The target was glutathione peroxidase from Protostomia.

Target sequence: MNLFKVLLPVGFTHVIRNFSVITMSGNDNYKEAKSIYDFTAKSIKGEDVFLSKYKGHVCLIVNVASKCGLTATNYKELNELYDEYAESKGLRILAFPCNQFNGQEPGNSEDICNFADRQKVKFDLFEKIDVNGDSAHPLWKYLKKEQGGILGDFIKWNFTKFIVNKEGKVVERHGPNVAPSNLKNHLEKYF

Starting minibinder: MSFMEEYLKEVKDSGLTLEKLQEYKEAEMGDAEQFFNSRGLPDEYEEYSKQMESYYKQMEDVLQ

The two are predicted to dock like this:
Amino acid sequence: MNLFKVLLPVGFTHVIRNFSVITMSGNDNYKEAKSIYDFTAKSIKGEDVFLSKYKGHVCLIVNVASKCGLTATNYKELNELYDEYAESKGLRILAFPCNQFNGQEPGNSEDICNFADRQKVKFDLFEKIDVNGDSAHPLWKYLKKEQGGILGDFIKWNFTKFIVNKEGKVVERHGPNVAPSNLKNHLEKYF
Amino acid sequence: MSFMEEYLKEVKDSGLTLEKLQEYKEAEMGDAEQFFNSRGLPDEYEEYSKQMESYYKQMEDVLQ
């Protein structure tokens, strides 16, 4: 009986099946992750997305909101970055709706998807999640752990951006005051 | 607010002084004000600043 080859470093006595299938969004072992490729997140349409699909791509990961004063500029400029770099340099943009900042993403997935369609979004949109607190998505707990500061681990507002290199390592974090168009020189370092 | 409780413990143990916290706050808030105003978004800055003042107040309280 070979069911016990799972004597691997999965870290829990209540072994979650085989470790090869633990890349789900509810993964509690984010502290052991080596890269963003160890995570799963749901698309805005509710489909599981294994982030290992982004291997070899520079990724820009951003928390978004549809009712923020920064929304129009950020969506426009994120589309422009995608147009400039997605095919030529392999840029991927992963946008996560979040309602934790002044309630500026109140809608359900259908509302958010309809908004994104009106903005002609070309990048990857995920299901609405929390980015702060015990309920934060494991990916966002990992992002904050990899790129935090003495005063600023927690996400402070809408449109916080993380740059991830082609090996899935989190290399930069930028607040809402750095517009997507101002990230070109930062992204160029990692293509 | 449980994420703030964990974060504030790190702040308390960090050796950060109130003077340094005020220096960081002034720089961040000044940069944010200039950014939002240059974009014609003073109301968005007002909401941002309320949230940031709340965070800084909590940090100040644990450093006293």
């Amino acid at each position: 009986m070979n069911l016990f080859k799972v004597l691997l470093p999965v870290g829990f006595t209540h072994v979650i099946r085989n470790f090869s299938v633990i890349t789900m969004s509810g993964n509690d072992n984010y502290k052991e992750a080596k890269s963003i490729y160890d995570f799963t997140a749901k698309s805005i349409k509710g489909e599981d997305v294994f982030l290992s699909k982004y291997k070899g791509h520079v990724c820009l990961i951003v928390n978004v909101a549809s009712k923020c004063g920064l929304t129009a500029t950020n969506y426009k400029e994120l589309n422009e970055l995608y147009d400039e770099y997605a095919e030529s340099k392999g840029l991927r943009i992963l946008a996560f709706p979040c309602n934790q900042f002044n309630g500026q993403e109140p809608g359900n997935s259908e509302d958010i998807c309809n908004f994104a369609d009106r903005q002609k979004v070309k990048f990857d949109l995920f299901e609405k999640i929390d980015v702060n607190g015990d309920s934060a998505h494991p990916l966002w707990k990992y992002l904050k752990k990899e790129q935090g500061g003495i005063l600023g681990d927690f996400i402070k507002w809408n449109f916080t951006k993380f740059i991830v290199n082609k090996e899935g390592k989190v290399v930069e974090r930028h607040g809402p005051n750095v517009a997507p168009s101002n990230l070109k020189n930062h992204l160029e370092k990692y293509f | 607010m449980s994420f703030m409780e964990e974060y504030l413990k790190e702040v308390k143990d960090s050796g950060l002084t109130l003077e340094k916290l005020q220096e960081y706050k002034e720089a961040e808030m000044g940069d944010a004000e200039q950014f939002f105003n240059s974009r014609g978004l003073p109301d968005e800055y007002e909401e941002y600043s309320k949230q940031m003042e709340s965070y800084y107040k909590q940090m100040e309280d644990v450093l006293q």

All structures and binding effects described here were predicted by computation, not measured in a laboratory.

## Mutant 1

Under F35->L + R39->A + L41->Y + E44->F, the binder's predicted affinity moved downward. Binder F35 and L41 had lain against target L70, and E44 had hydrogen-bonded to target W157 and the G69 backbone, while R39 made only glancing contact. The mutant could not be placed reliably, and no single substitution could be blamed.

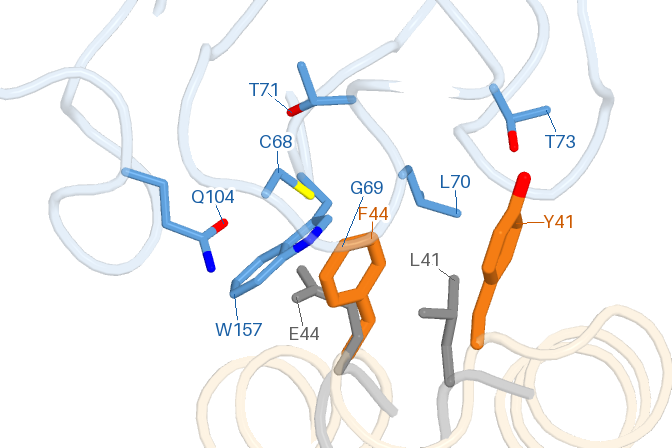
E44->F and L41->Y are laid onto the earlier pose near target G69, L70 and W157, with old side chains gray, new ones orange and target residues blue. Throughout, dashed lines are the polar contacts of just the one model drawn; the discussion ignores those that don't recur across predictions.

## Mutant 2

The E6->Q mutant, built from the starting design, was predicted to bind about equally well. In helix 1, binder E6 had sat near the like charge of target D134, whereas the neutral glutamine hydrogen-bonded to target K31. The substitution was not kept.

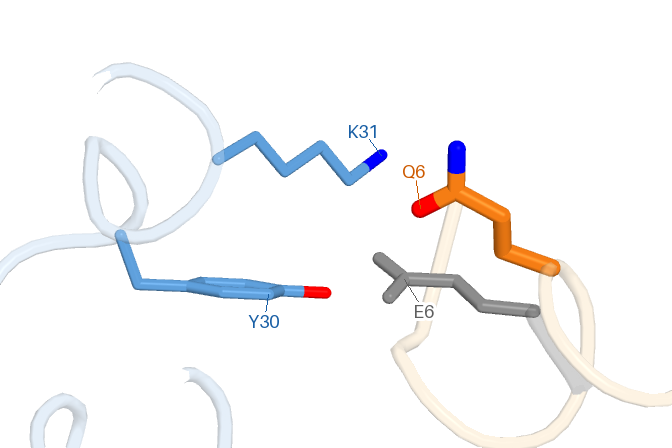
E6->Q is shown near target Y30 and K31, with the old binder laid onto the new pose.

## Mutant 3

F35->L + E47->D produced weaker predicted binding. Binder F35 had touched target L70, P176 and N177, and E47 had reached target N102 and W157. The smaller replacements may have filled these sites less well, but no dependable pose showed it.

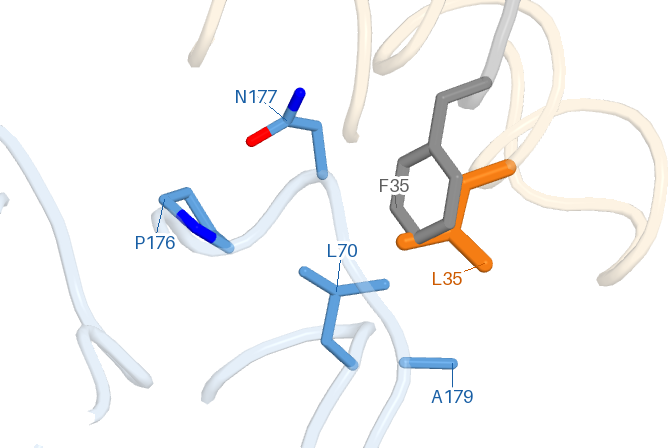
F35->L is shown with target L70, P176, N177 and A179.

## Mutant 4

The binder with E44->N + Y48->M + Q51->W + Y55->L was expected to bind far less avidly than the starting design. In helix 3, binder E44, Y48 and Q51 had all met target W157, and Y55 had met target F154. The mutant's placement was uncertain, but remodelling this face probably spoiled its fit to those rings.

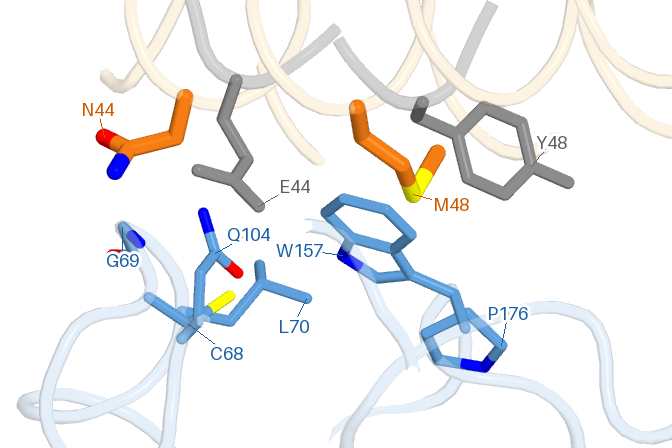
E44->N and Y48->M are shown near target G69, L70 and W157.

## Mutant 5

E44->S appeared to improve predicted binding and was carried forward. The serine still touched target G69 but gave up the glutamate's hydrogen bonds. Elsewhere, binder R39 gained a salt bridge to target E77, E47 gained a hydrogen bond to target N102, and F35 traded target L70 and P176 for A179. A small residue may have let its neighbours settle differently.

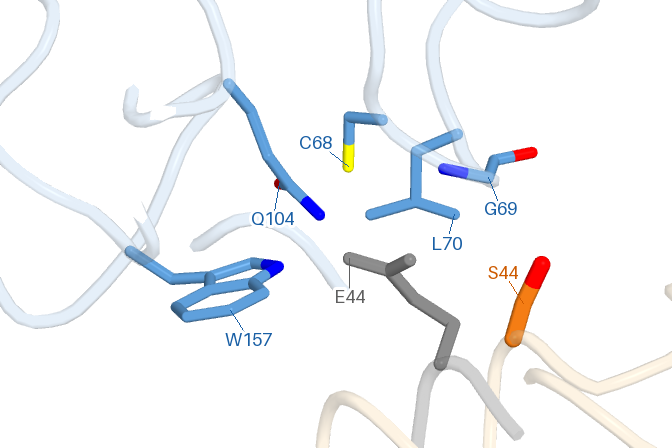
E44->S is shown near target C68, G69 and W157.

## Mutant 6

Under F35->W, computed affinity moved sharply downward. The tryptophan kept the contacts with target N177 and A179, reached target L70 and hydrogen-bonded to the N177 backbone. These added contacts did not explain the loss.

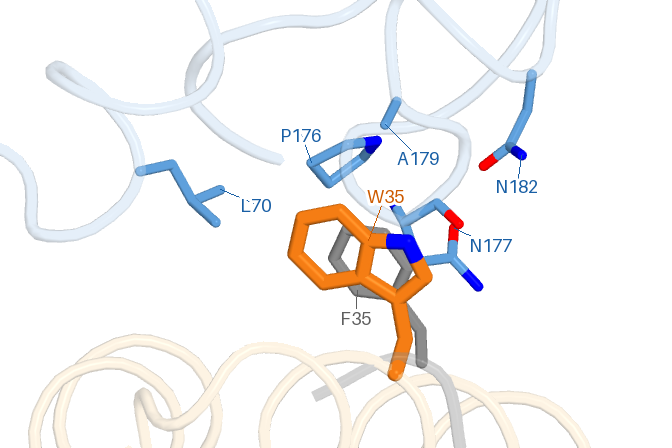
F35->W is shown among target L70, P176, N177 and A179.

## Mutant 7

The F3->V + D31->N + E47->N + Y55->L mutant was built from the best design so far and was predicted to be much the weaker binder. The rings of binder F3 and Y55 had rested on target F154, E47 had hydrogen-bonded to target N102 and Q104, and D31 had been peripheral. Lost aromatic packing was a plausible cause, though no reliable pose emerged.

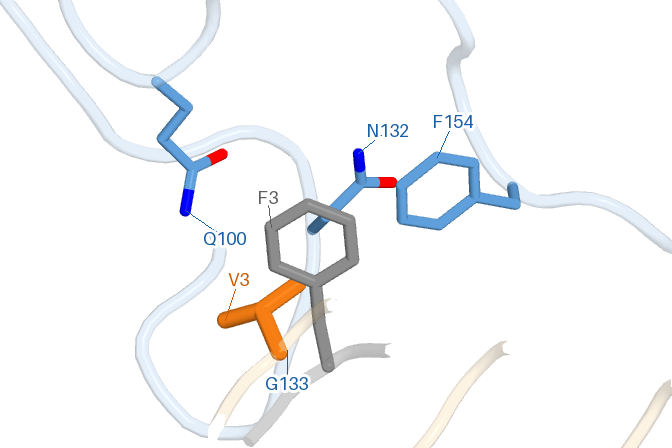
F3->V is shown with target Q100, N132, G133 and F154.

## Mutant 8

What F35->G + L41->R produced was much weaker modelled binding. Binder F35 had covered target N177 and A179, but glycine only grazed N177. The arginine, like the loop leucine before it, hardly met the target. Binder A32 and F36 picked up contact with target N177, apparently without making up for the changes.

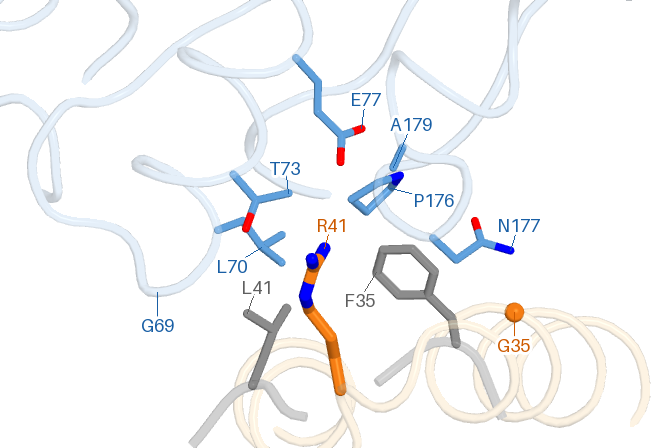
F35->G and L41->R are shown near target L70, T73, N177 and A179.

## Mutant 9

With E47->W, the binder was expected to bind far less avidly than the best design so far. The glutamate had hydrogen-bonded to target N102 and Q104 while leaning on target W157. The mutant had no trustworthy placement, and tryptophan may simply have been too bulky for this site.

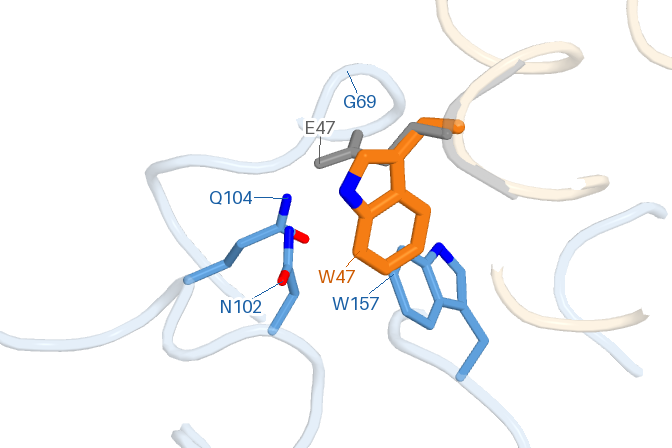
E47->W is laid onto the earlier pose beside target N102, Q104 and W157.

## Mutant 10

F3->W + Y7->E + S14->T + E47->L appeared to improve computed binding, and all four were kept. Binder W3 added target F101 to the N132 and F154 contacts of F3. At binder position 7, contact with target L151 gave way to a salt bridge with target K144 and a hydrogen bond to the G133 backbone. Binder L47 lay against target N102 and W157 without the former hydrogen bonds, and T14 made no lasting contact. The gain could not be assigned to any one substitution.

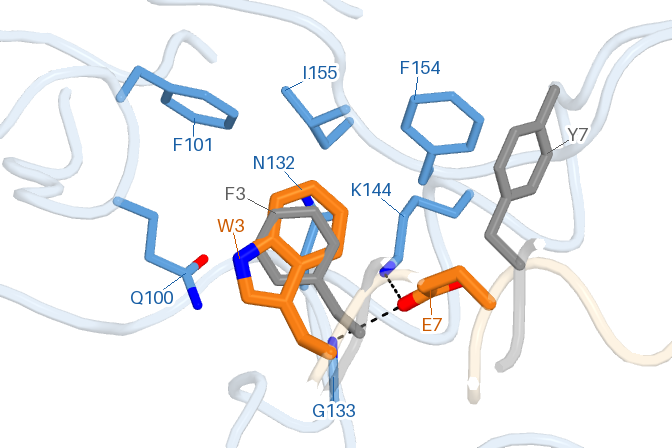
F3->W and Y7->E are shown near target F101, G133, K144 and F154.

## Mutant 11

Under E28->W + Y55->Q, predicted affinity hardly moved, and neither was kept. Binder position 28 exchanged a salt bridge with target K156 for packing against target L151. Position 55 exchanged packing against target F154 for a hydrogen bond to the K156 backbone. Gains and losses may have cancelled.

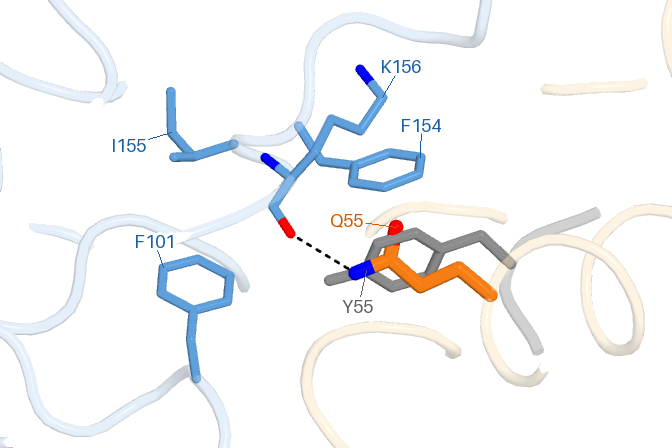
Y55->Q is shown with target F101, F154, I155 and K156.

## Mutant 12

The F36->Y mutant, built from the best design so far, was predicted to be the stronger binder and replaced it. Both rings rested on target L70, and the added hydroxyl showed no hydrogen bond to the target. Binder L8 newly touched target F154, but the local contacts left the gain unexplained.

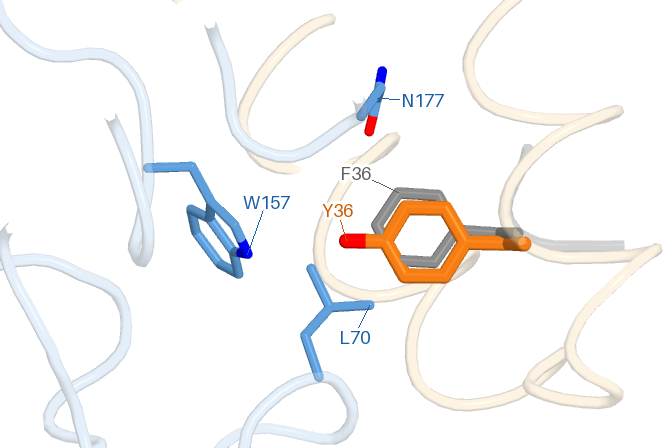
F36->Y is shown with target L70, W157 and N177.

## Mutant 13

W3->Y + S44->V produced much weaker predicted binding. The tyrosine lost target F101 and F154, although it touched target Q100 and formed a backbone hydrogen bond with G133. The valine sat more firmly on target G69 than serine had, while binder F35 lost target L70. Either the smaller ring or the branched valine could have been responsible.

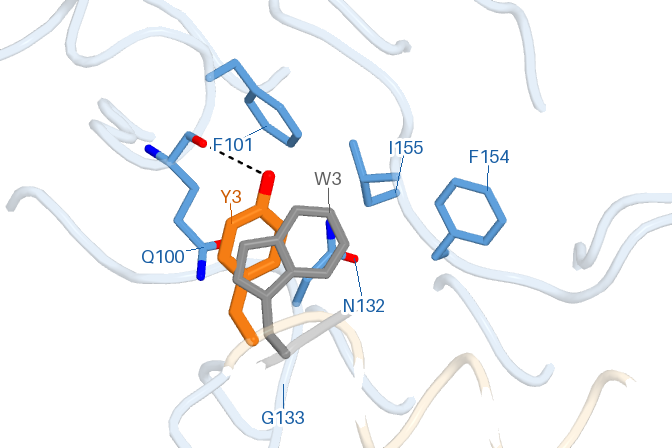
W3->Y is shown near target Q100, F101, N132 and F154.

## Mutant 14

The binder with E7->Y + Y24->I + Y36->F + L47->E was expected to bind about as avidly as the best design so far and was not kept. Binder Y7 returned to target L151 at the cost of the K144 salt bridge, and E47 regained hydrogen bonds to target N102 and Q104. Binder I24 still met target I150 and L151, and F36 still met target L70. Different sets of polar contacts thus seemed to serve similarly.

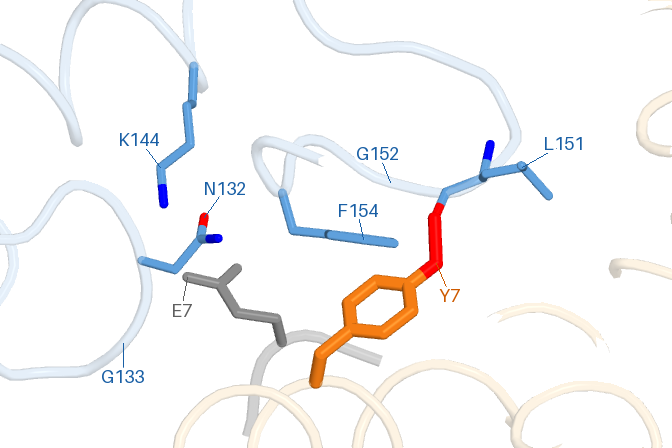
E7->Y is shown near target G133, K144, L151 and F154.

## Mutant 15

E6->Q + E7->D + Y36->F + L47->D appeared to impair modelled binding severely. The pose shifted, and binder Q6 left target D134. The shorter D7 lost the salt bridge to target K144 and bonded to the target backbone at D153 and F154, near the like charge of D153. Binder F36 only brushed target L70, while D47 hydrogen-bonded to target N102. Poorer charge pairing at position 7 may have contributed.

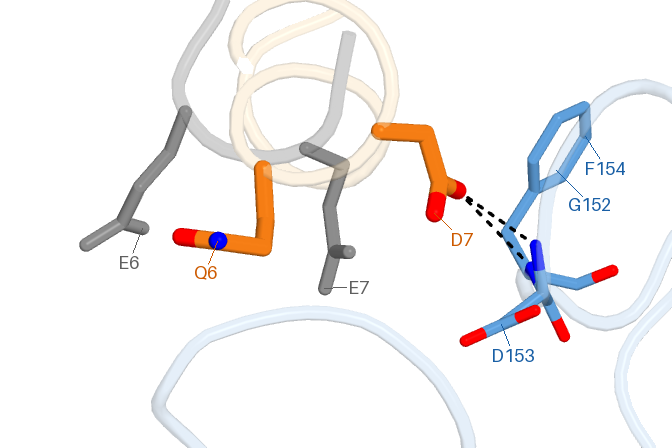
E7->D and E6->Q are shown with target G152, D153 and F154, with the old binder laid onto the new pose.

## Mutant 16

Under E6->Q + L16->V, predicted affinity moved upward, and both were carried forward. Binder Q6 kept the hydrogen bond to the target D134 backbone without facing it with a like charge. Binder V16 stayed on target L151, now joined by binder T14 and L21. Relieved repulsion or closer packing could have helped, though E6->Q alone had made little difference in the starting design.

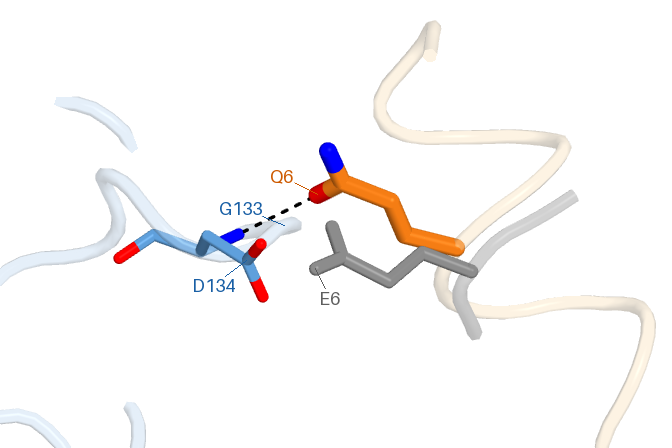
E6->Q is shown beside target G133 and D134.

## Mutant 17

The N37->K mutant was built from the best design so far and was computed to be neither clearly stronger nor weaker. Neither side chain at this helix 2 position held any contact with the target, which probably explained the result. It was not kept.

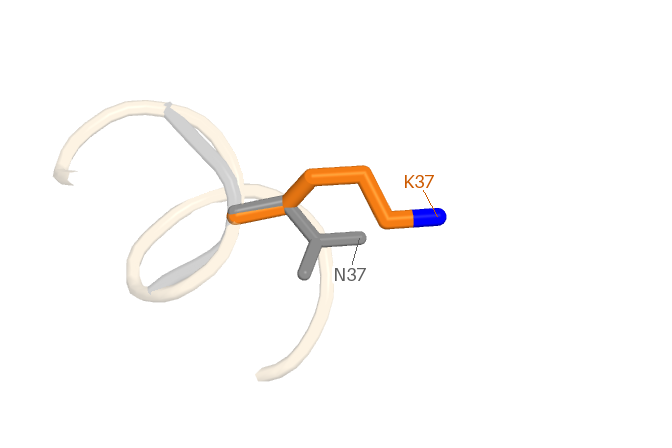
N37->K is shown with no target residue close enough to draw.

## Mutant 18

What L8->Y + A32->L + Y36->F + M52->E produced was much weaker predicted binding. Binder Y8 lost the leucine's contact with target F154, L32 found no steady partner, and F36 stayed on target L70. Binder E52 gained a salt bridge to target K156, but Y55 lost its packing and backbone hydrogen bond there. The new charge pair apparently could not offset the other changes.

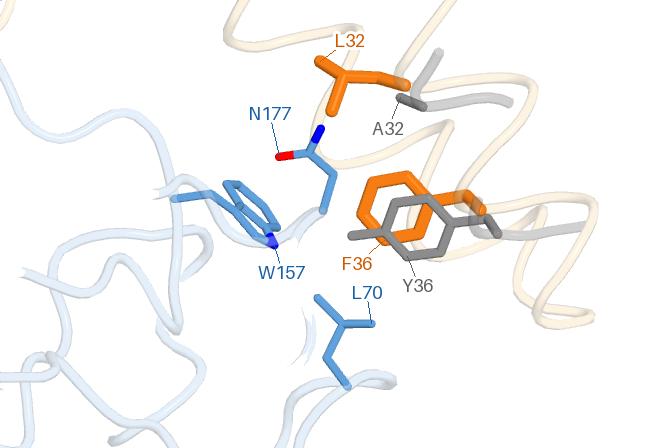
Y36->F and A32->L are shown with target L70, W157 and N177.

## The resulting design

The best design overall was mutant 16, predicted to bind far better than the start. It carried F3->W + E6->Q + Y7->E + S14->T + L16->V + F36->Y + E44->S + E47->L.

Final sequence: MSWMEQELKEVKDTGVTLEKLQEYKEAEMGDAEQFYNSRGLPDSYELYSKQMESYYKQMEDVLQ

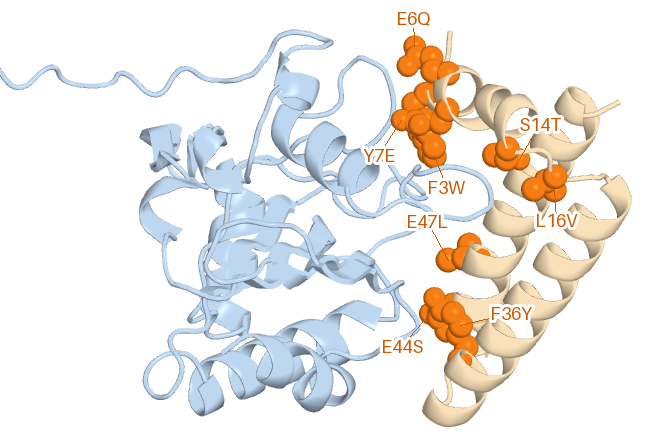
The whole final complex is shown with the target pale blue, the binder pale orange and the side chains that differ from the start as orange spheres.

## What the predictions favored

The predictions favored covering the target's exposed hydrophobic residues with aromatic and aliphatic side chains. Binder W3 met target F101, L8 and Y55 met target F154, and F35 and Y36 met target L70. Binder T14, V16, L21, Y24, Y56 and M59 gathered around target L151, while Y48 and Q51 lay on target W157.

Around this packing, the favored design paired binder E7 and E28 with target K144 and K156 and set a neutral Q6 beside target D134. Only the small serine at binder position 44 and the tyrosine at 36 improved predicted binding as single substitutions. Leucine and glutamate both seemed acceptable at 47.

The predictions argued most directly against tryptophan at binder positions 35 and 47. Less certainly, because they came in combinations, they disfavored smaller residues at 3 and 35, aspartate at 7 and 47, and leucine at 55.